Our target is an X8 domain-containing protein from the Pentapetalae, a group of flowering plants. Its sequence: MNSPMLKILIALLLFTLSFQAYGQFEEWCIADEQTPDEELQRAMDWACEKGGADCSKIKVNQPCYLPNTLKDHASYAFNNYYQRFKHKGASCYFNAAAITTDLDPSHGSCKYELFP

The site spans helices and loops, mixing aromatic side chains, glycines and charges. We approach it with an antibody Fv: VH: QVQLVESGGGVVRPGRSLRLSCAASGFPLSEYFMNWVRQAPGKGLEWVAYISPRGSTTYYRDSVKGRFTISRDDSKNTLYLQMNSLRTEDTAVYYCARFRPPLPQPNISPEDGTVWGLGTTVTVSS VL: DIVMTQSPLSLSVTPGEPASISCRSSQSLSFGFAANFLDWYLQKPGHSPQLLIYLASNRASGVPDRFSGSGSGTEYTLKISRVEAEDVGVYYCMQDLEFPDTFGQGTKLEIK

A model of the two together, with the target as the first chain:
């Protein structure tokens, strides 16, 4: 194996290892800003009621209530669902209402879960 | 091998209470959505109650709300249904069940598939 | 509550011939692009229910390929391409889109 080919193989390996590690440890699931409110509400209701997300923290006087917006409440619910059930096959899809991010969406008193 | 075994059924008069137990083996009960489903003699299936993984989130069909309580003891890997103020229309075989995950996806791991118990019979009569 | 209506309620089928069971919901069970929250169960005589089809069209593990499901919205169909003696029992459709989960009335399949 010549030097140029070995360098390419090593670079590909390092890229795939970094990509895997990145996806496992630094991936949150939040609302897609382009999603219409009706679709966000429907997806959040499903996550909280049927999907098993713990939505108690987005209620009045709870740590994730503020900002009191549908987008922030849906983002919390989507992430809680995703983190709790990703090892059971949950995905960050929500009928295209959600996207993944590597930027910690936590703010103020609201801590978004990130599970291994 | 995954298994669910119900117990605690019996014959009781209206207004009395029973507690059904469902012992799980082969999987940790705390990591799954769990359900009670009943079937009256000669009738179809009727969902009764639901409890989320690790959870305090529960749901009930309207006709049992306020009378029935689903719970679990993770240290015993056991699911419960406390049935108070029993009525004759509660007469049924009661199943505990692990349903498929509530996920909008076509591929479910065999490890996470459905499991139903054999049922325990509750008869409420005068 | 979402009402699930099955037809027929009873079938008598000669072995080797096809069978078809319909399920109609009082409101759409579709959520997202391709997800239809409709499952099919078989309860064989003396047994607890077993899952056959989930999300309208996906066979559960170990279910023979002579079973197939289709449909969307409010209309769903379970088909058995060639009925065998082991297929005897009561078939239920169930929706799990919203609480309370609800079942159809059941369709009893017998061998003629």
């Amino acid at each position: 194996m010549n030097s140029p080919m070995l360098k390419i193989l090593i670079a590909l390996l390092l890229f795939t290892l970094s990509f895997q590690a990145y996806g496992q440890f630094e991936e949150w699931c939040i609302a897609d800003e382009q999603t219409p409110d009706e679709e966000l509400q429907r997806a959040m209701d499903w996550a909280c009621e049927k999907g098993g997300a713990d939505c108690s923290k987005i209620k009045v006087n709870q740590p994730c209530y503020l900002p009191n917006t549908l987008k922030d409440h849906a983002s919390y619910a989507f992430n809680n669902y995703y983190q709790r059930f990703k090892h059971k096959g949950a995905s960050c899809y929500f009928n295209a209402a959600a996207i993944t991010t590597d930027l910690d969406p936590s703010h103020g008193s609201c801590k978004y879960e990130l599970f291994p | 091998q995954v298994q669910l075994v119900e117990s605690g059924g019996g014959v009781v008069r209206p207004g009395r209470s029973l507690r059904l137990s469902c012992a799980a083996s082969g999987f940790p009960l705390s990591e799954y959505f769990m359900n009670w489903v009943r079937q009256a003699p000669g009738k179809g299936l009727e969902w009764v109650a639901y409890i989320s993984p690790r959870g305090s989130t529960t749901y009930y069909r309207d006709s049992v709300k306020g009378r029935f309580t689903i719970s679990r003891d993770d240290s015993k890997n056991t699911l419960y249904l406390q049935m108070n103020s029993l009525r004759t229309e509660d007469t049924a075989v009661y199943y505990c069940a692990r349903f498929r995950p509530p996920l909008p996806q076509p591929n479910i791991s065999p490890e996470d598939g459905t499991v139903w118990g054999l049922g325990t019979t509750v008869t409420v009569s005068s | 509550d979402i009402v699930m209506t099955q037809s027929p309620l009873s079938l008598s089928v000669t072995p080797g011939e096809p069978a078809s069971i319909s399920c109609r919901s009082s409101q759409s069970l579709s959520f997202g692009f391709a997800a239809n929250f409709l499952d099919w169960y078989l309860q064989k005589p003396g047994h607890s229910p077993q899952l056959l089809i989930y999300l309208a069209s996906n066979r559960a593990s170990g279910v023979p390929d002579r079973f197939s499901g289709s449909g969307s919205g409010t209309e769903y169909t379970l088909k058995i391409s060639r009925v065998e003696a082991e297929d005897v029992g009561v078939y239920y459709c169930m929706q799990d889109l919203e609480f309370p989960d609800t079942f159809g009335q059941g369709t009893k399949l017998e061998i003629k």

H: and L: mark the binder's heavy and light chains, and unprefixed residues belong to the target. Numbering is sequential along each chain. Every structure here is generated by a model, and every effect on binding is predicted from those structures rather than measured.

Initially, H:F33 lies against G51, G52 and F85, while L:F31, L:F37 and H:P104 gather around W46. Salt bridges join H:D112 to K88 and L:D101 to K50. This is our template until something better replaces it.

## Candidate 1

Basically, L:F37Y with L:L97N pushes predicted binding sharply downward. In the template, L:F37 in CDR-L1 rests on W46, and L:L97 in CDR-L3 grazes W46 and K50. The candidate cannot be placed reliably. Added polarity beside the tryptophan may be unwelcome, but we cannot separate the replacements.

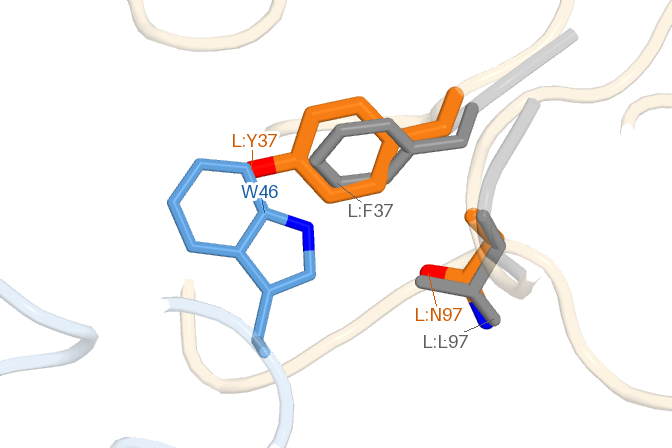
L:F37Y and L:L97N near W46, overlaid on the template's pose, with old side chains gray, new ones orange and target residues blue. The close-ups each come from a single predicted structure, whose polar contacts are dashed; the text goes by what most predictions agree on, which may be fewer bonds.

## Candidate 2

The predicted effect of H:E31D with L:F33Y on binding, judged against the template, is a reduction. H:E31 in CDR-H1 has no lasting contact, whereas L:F33 in CDR-L1 leans on Y93. That makes the new hydroxyl the likelier culprit, though the candidate's geometry is too uncertain to check.

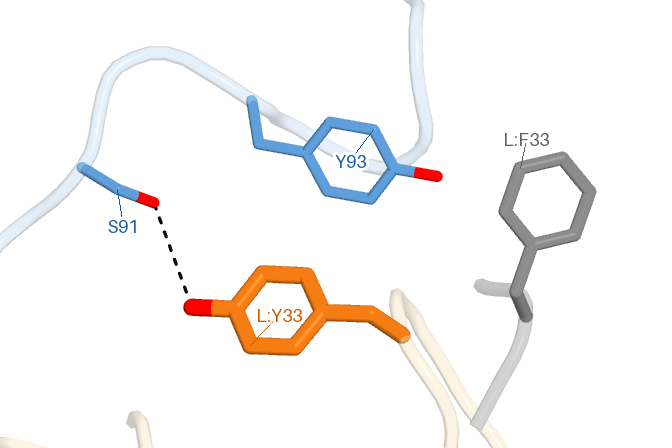
L:F33Y beside S91 and Y93.

## Candidate 3

H:F33Y with L:F31Y gives a large predicted affinity loss. H:F33 in CDR-H1 covers G51, G52 and F85, and L:F31 in CDR-L1 covers R42 and W46. No dependable arrangement emerges for the tyrosines. Glycines let a ring approach the backbone closely, perhaps leaving little room for a hydroxyl, but either replacement could be responsible.

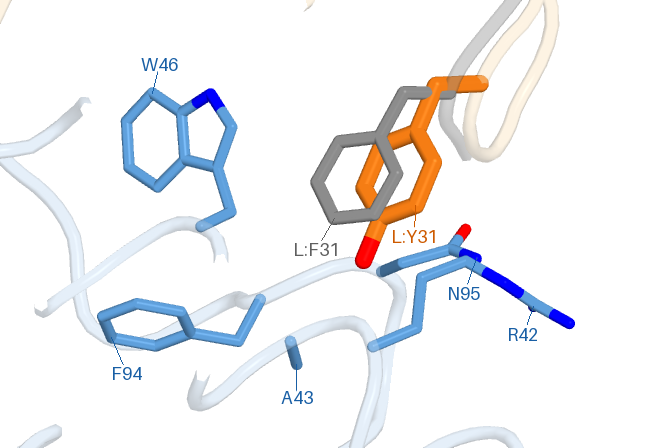
L:F31Y on the template's pose, among R42, A43, W46, F94 and N95.

## Candidate 4

If H:P53V and H:R54G are engineered into this binder, the target is expected to find it a tighter partner. Both sit in CDR-H2. The backbone hydrogen bond from H:P53 to R84 fades to a glancing touch, and neither H:R54 nor its replacement holds the target.

Elsewhere, H:P102 gains a backbone hydrogen bond to Y81 and packing against F85, L:F33 reaches F94, and H:Y59 leaves E49. Removing proline and adding glycine may loosen the loop and let the interface resettle. This becomes the template.

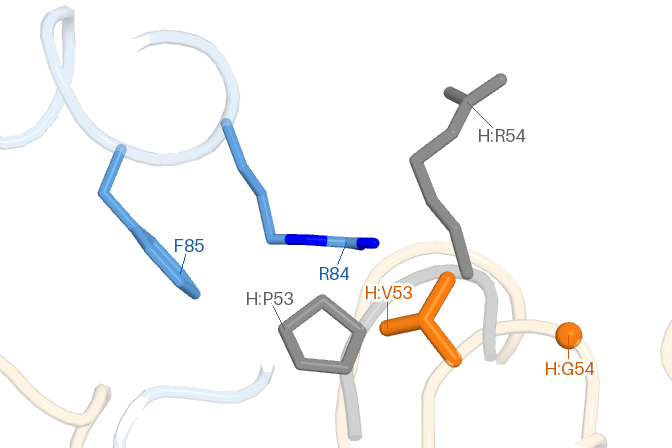
H:P53V and H:R54G beside R84 and F85.

## Candidate 5

Basically, H:F33A with L:D96W drives modelled binding far down. Alanine removes the ring covering G52 and F85, while tryptophan puts bulk in place of a CDR-L3 acid at the edge of K50. Either could hurt, and we have no trustworthy structure to decide.

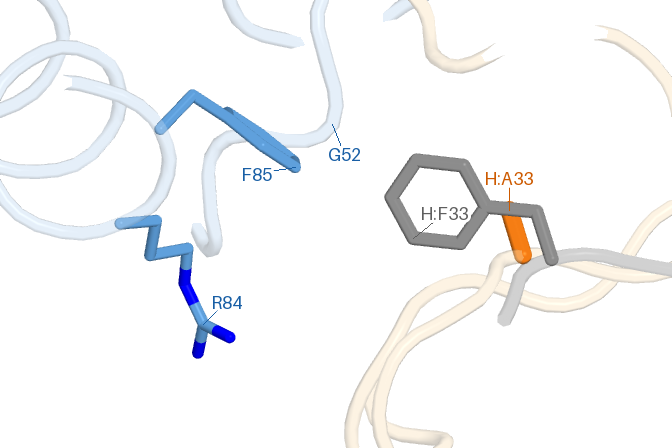
H:F33A with G52, R84 and F85.

## Candidate 6

Against the template, the computed effect of H:Y50F with L:F33I is roughly neutral. In CDR-H2, H:Y50F gives up a faint touch on E49. L:F33 packs against W46, Y93 and F94, whereas isoleucine only brushes Y93. The contacts do not explain why this costs so little. We keep the template.

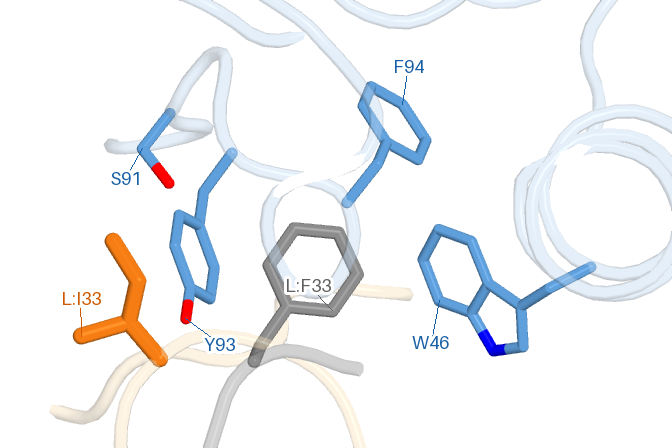
L:F33I with W46, S91, Y93 and F94.

## Candidate 7

H:Q105M with L:L97E brings a steep loss of predicted affinity. H:Q105 in CDR-H3 hydrogen-bonds to the backbone of G89, which methionine's side chain cannot do. Glutamate, though near K50, also brings charge toward W46. Both explanations are inferences, since the candidate's placement is unresolved.

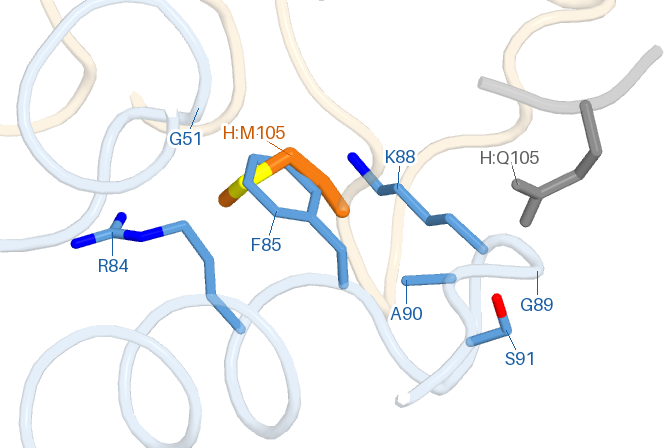
H:Q105M on the template's pose, near F85, K88, G89 and A90.

## Candidate 8

Build in L:F31L and L:F33L, and the target is predicted to find a looser partner. L:F31L keeps R42 and W46 but loses A43. L:F33L trades W46, Y93 and F94 for a marginal touch on N95. L:S30 gains a backbone hydrogen bond to R42, yet H:L103 slips off F85 and K88. Since isoleucine was tolerated in place of L:F33, the trouble may be losing the ring of L:F31, or both rings together.

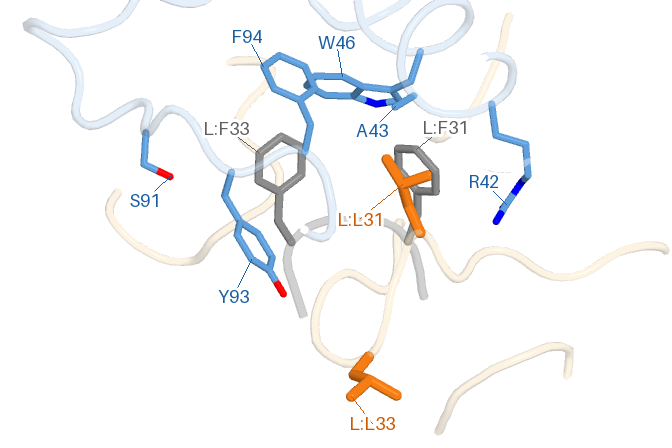
L:F31L and L:F33L among R42, A43, W46, Y93 and F94.

## Candidate 9

Basically, L:G32F with L:F99E sends predicted binding a long way down. L:G32 in CDR-L1 skims Y93, F94 and N95, and L:F99 in CDR-L3 lies against K50. The new complex is poorly defined. A rigid ring may not fit the glycine's space, or K50 may need nonpolar cover more than another acid.

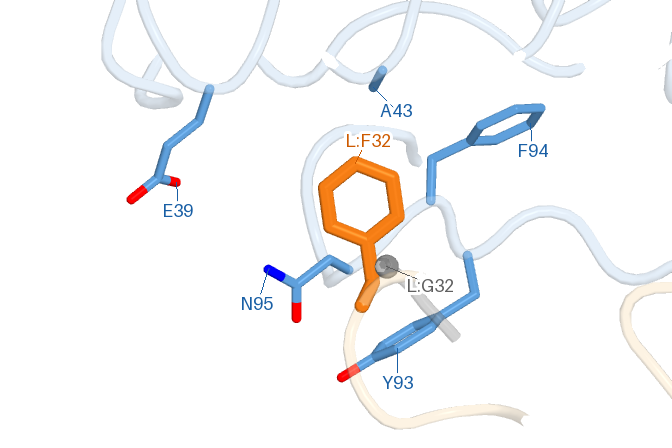
L:G32F on the template's pose, near A43, Y93, F94 and N95.

## Candidate 10

The effect of H:N107Q with L:L97F on modelled binding is about neutral. H:N107Q in CDR-H3 drops a faint contact with K88. The new phenylalanine, like leucine, only grazes W46 and K50, and now R42 too. H:P102 gains W46, but H:L103 loses F85, L:F31 loses R42 and L:F33 loses F94. These shifts may offset each other, and the template stays.

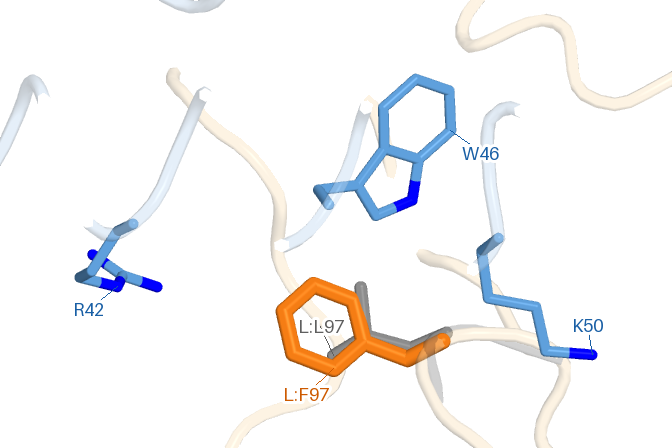
L:L97F with R42, W46 and K50.

## Candidate 11

H:F33D with H:P102W yields a large predicted affinity loss. Both original residues press on F85 and the target's glycines, and H:P102 in CDR-H3 also bonds to Y81 through its backbone. Charge and bulk plausibly disturb this close fit, although the model offers no convincing pose.

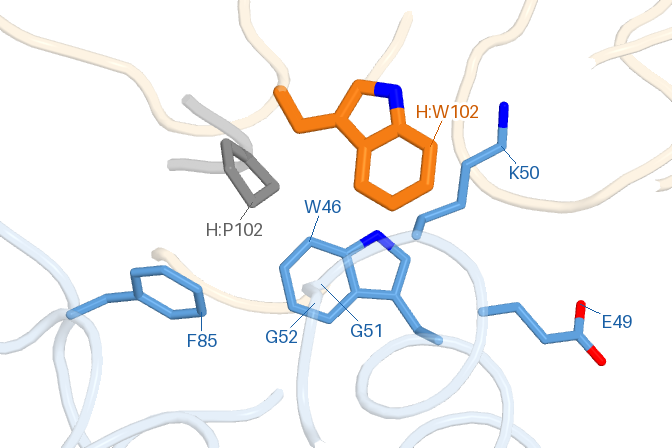
H:P102W among W46, K50, G51, G52 and F85.

## Candidate 12

With L:F31Y and L:G32M engineered in, the target is expected to find a tighter partner. Tyrosine keeps R42, gives up A43 and W46, and adds a backbone hydrogen bond to N95. Where glycine merely skimmed the surface, methionine packs against A43, W46 and F94. H:Y59 also regains E49.

A flexible nonpolar chain seems to suit this spot, though the credit is shared. L:F31Y is evidently acceptable here, which turns suspicion in candidate 3 toward H:F33Y. We carry both replacements forward.

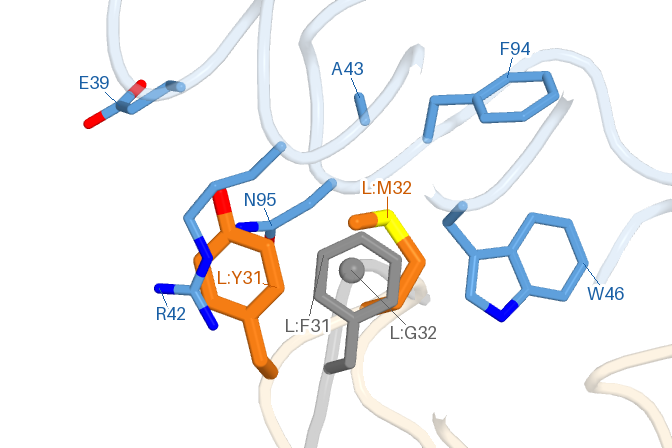
L:F31Y and L:G32M among R42, A43, W46, F94 and N95.

## Candidate 13

Basically, H:L103Y with L:D101W pushes computed binding steeply downward. H:L103 in CDR-H3 nestles against F85, K88 and A90, and L:D101 in CDR-L3 pairs with K50. Tyrosine may crowd its neighbours, and tryptophan cannot form a salt bridge. Without a reliable pose, both remain suspects.

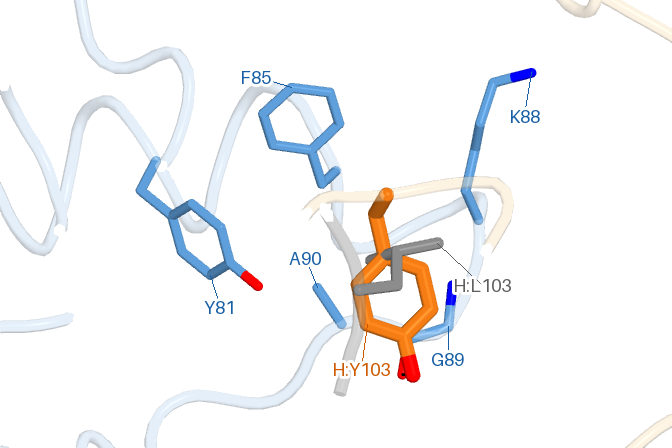
H:L103Y with Y81, F85, K88, G89 and A90.

## Candidate 14

Judged against the template, the predicted effect of H:P106V with L:F37Y is an improvement. H:P106 in CDR-H3 has no stable contact, but valine reaches G89. Tyrosine rests on W46 as phenylalanine did. Meanwhile H:P104 packs against W46, H:Q105 hydrogen-bonds to Y81, and L:Y31 bonds to the backbone of R42.

Replacing proline may let CDR-H3 settle closer, though neither replacement is isolated. Because L:F37Y is accepted here, L:L97N looks the likelier problem in candidate 1. We keep H:P106V and L:F37Y.

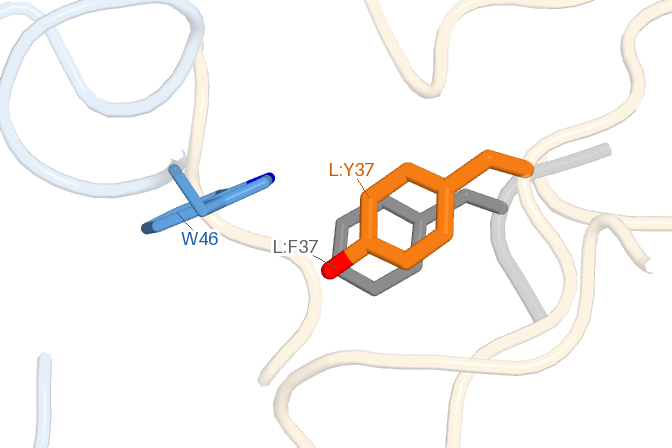
L:F37Y beside W46.

## What this target wants

Candidate 14 is our best design, predicted to bind far better than the start. It carries H:P53V, H:R54G, H:P106V, L:F31Y, L:G32M and L:F37Y: VH: QVQLVESGGGVVRPGRSLRLSCAASGFPLSEYFMNWVRQAPGKGLEWVAYISVGGSTTYYRDSVKGRFTISRDDSKNTLYLQMNSLRTEDTAVYYCARFRPPLPQVNISPEDGTVWGLGTTVTVSS VL: DIVMTQSPLSLSVTPGEPASISCRSSQSLSYMFAANYLDWYLQKPGHSPQLLIYLASNRASGVPDRFSGSGSGTEYTLKISRVEAEDVGVYYCMQDLEFPDTFGQGTKLEIK

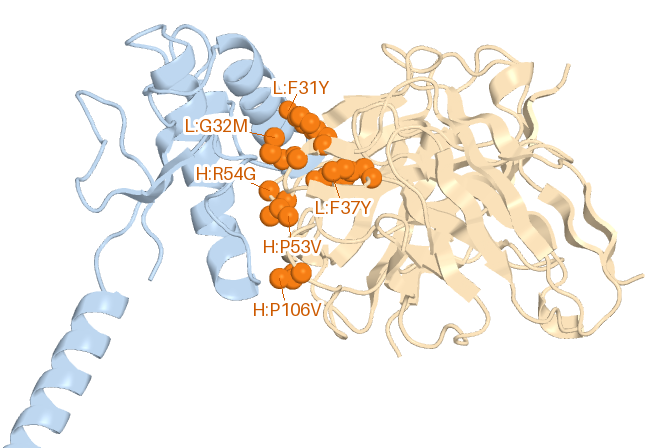
The final complex, with the target pale blue, the binder pale orange and side chains changed from the start as orange spheres.

The predictions favor aromatic and nonpolar cover around W46, supplied by L:Y31, L:M32, L:F33, L:Y37 and H:P104, with the methionine also reaching A43 and F94. Over G51, G52 and F85, they favor the close nonpolar fit of H:F33, H:P102 and H:L103, with H:Q105 offering a hydrogen bond to Y81. They favor acids facing the lysines: H:D112 for K88, and L:D96 and L:D101 for K50, alongside the ring of L:F99. Candidates exchanging H:P53 or H:P106 for valine also fare well.

The predictions argue against replacing H:F33, making L:L97 polar, shrinking both L:F31 and L:F33 to leucine, or putting large aromatics in place of H:P102, H:L103 or the acids at K50. Every replacement comes paired with another, so each of these preferences remains an inference.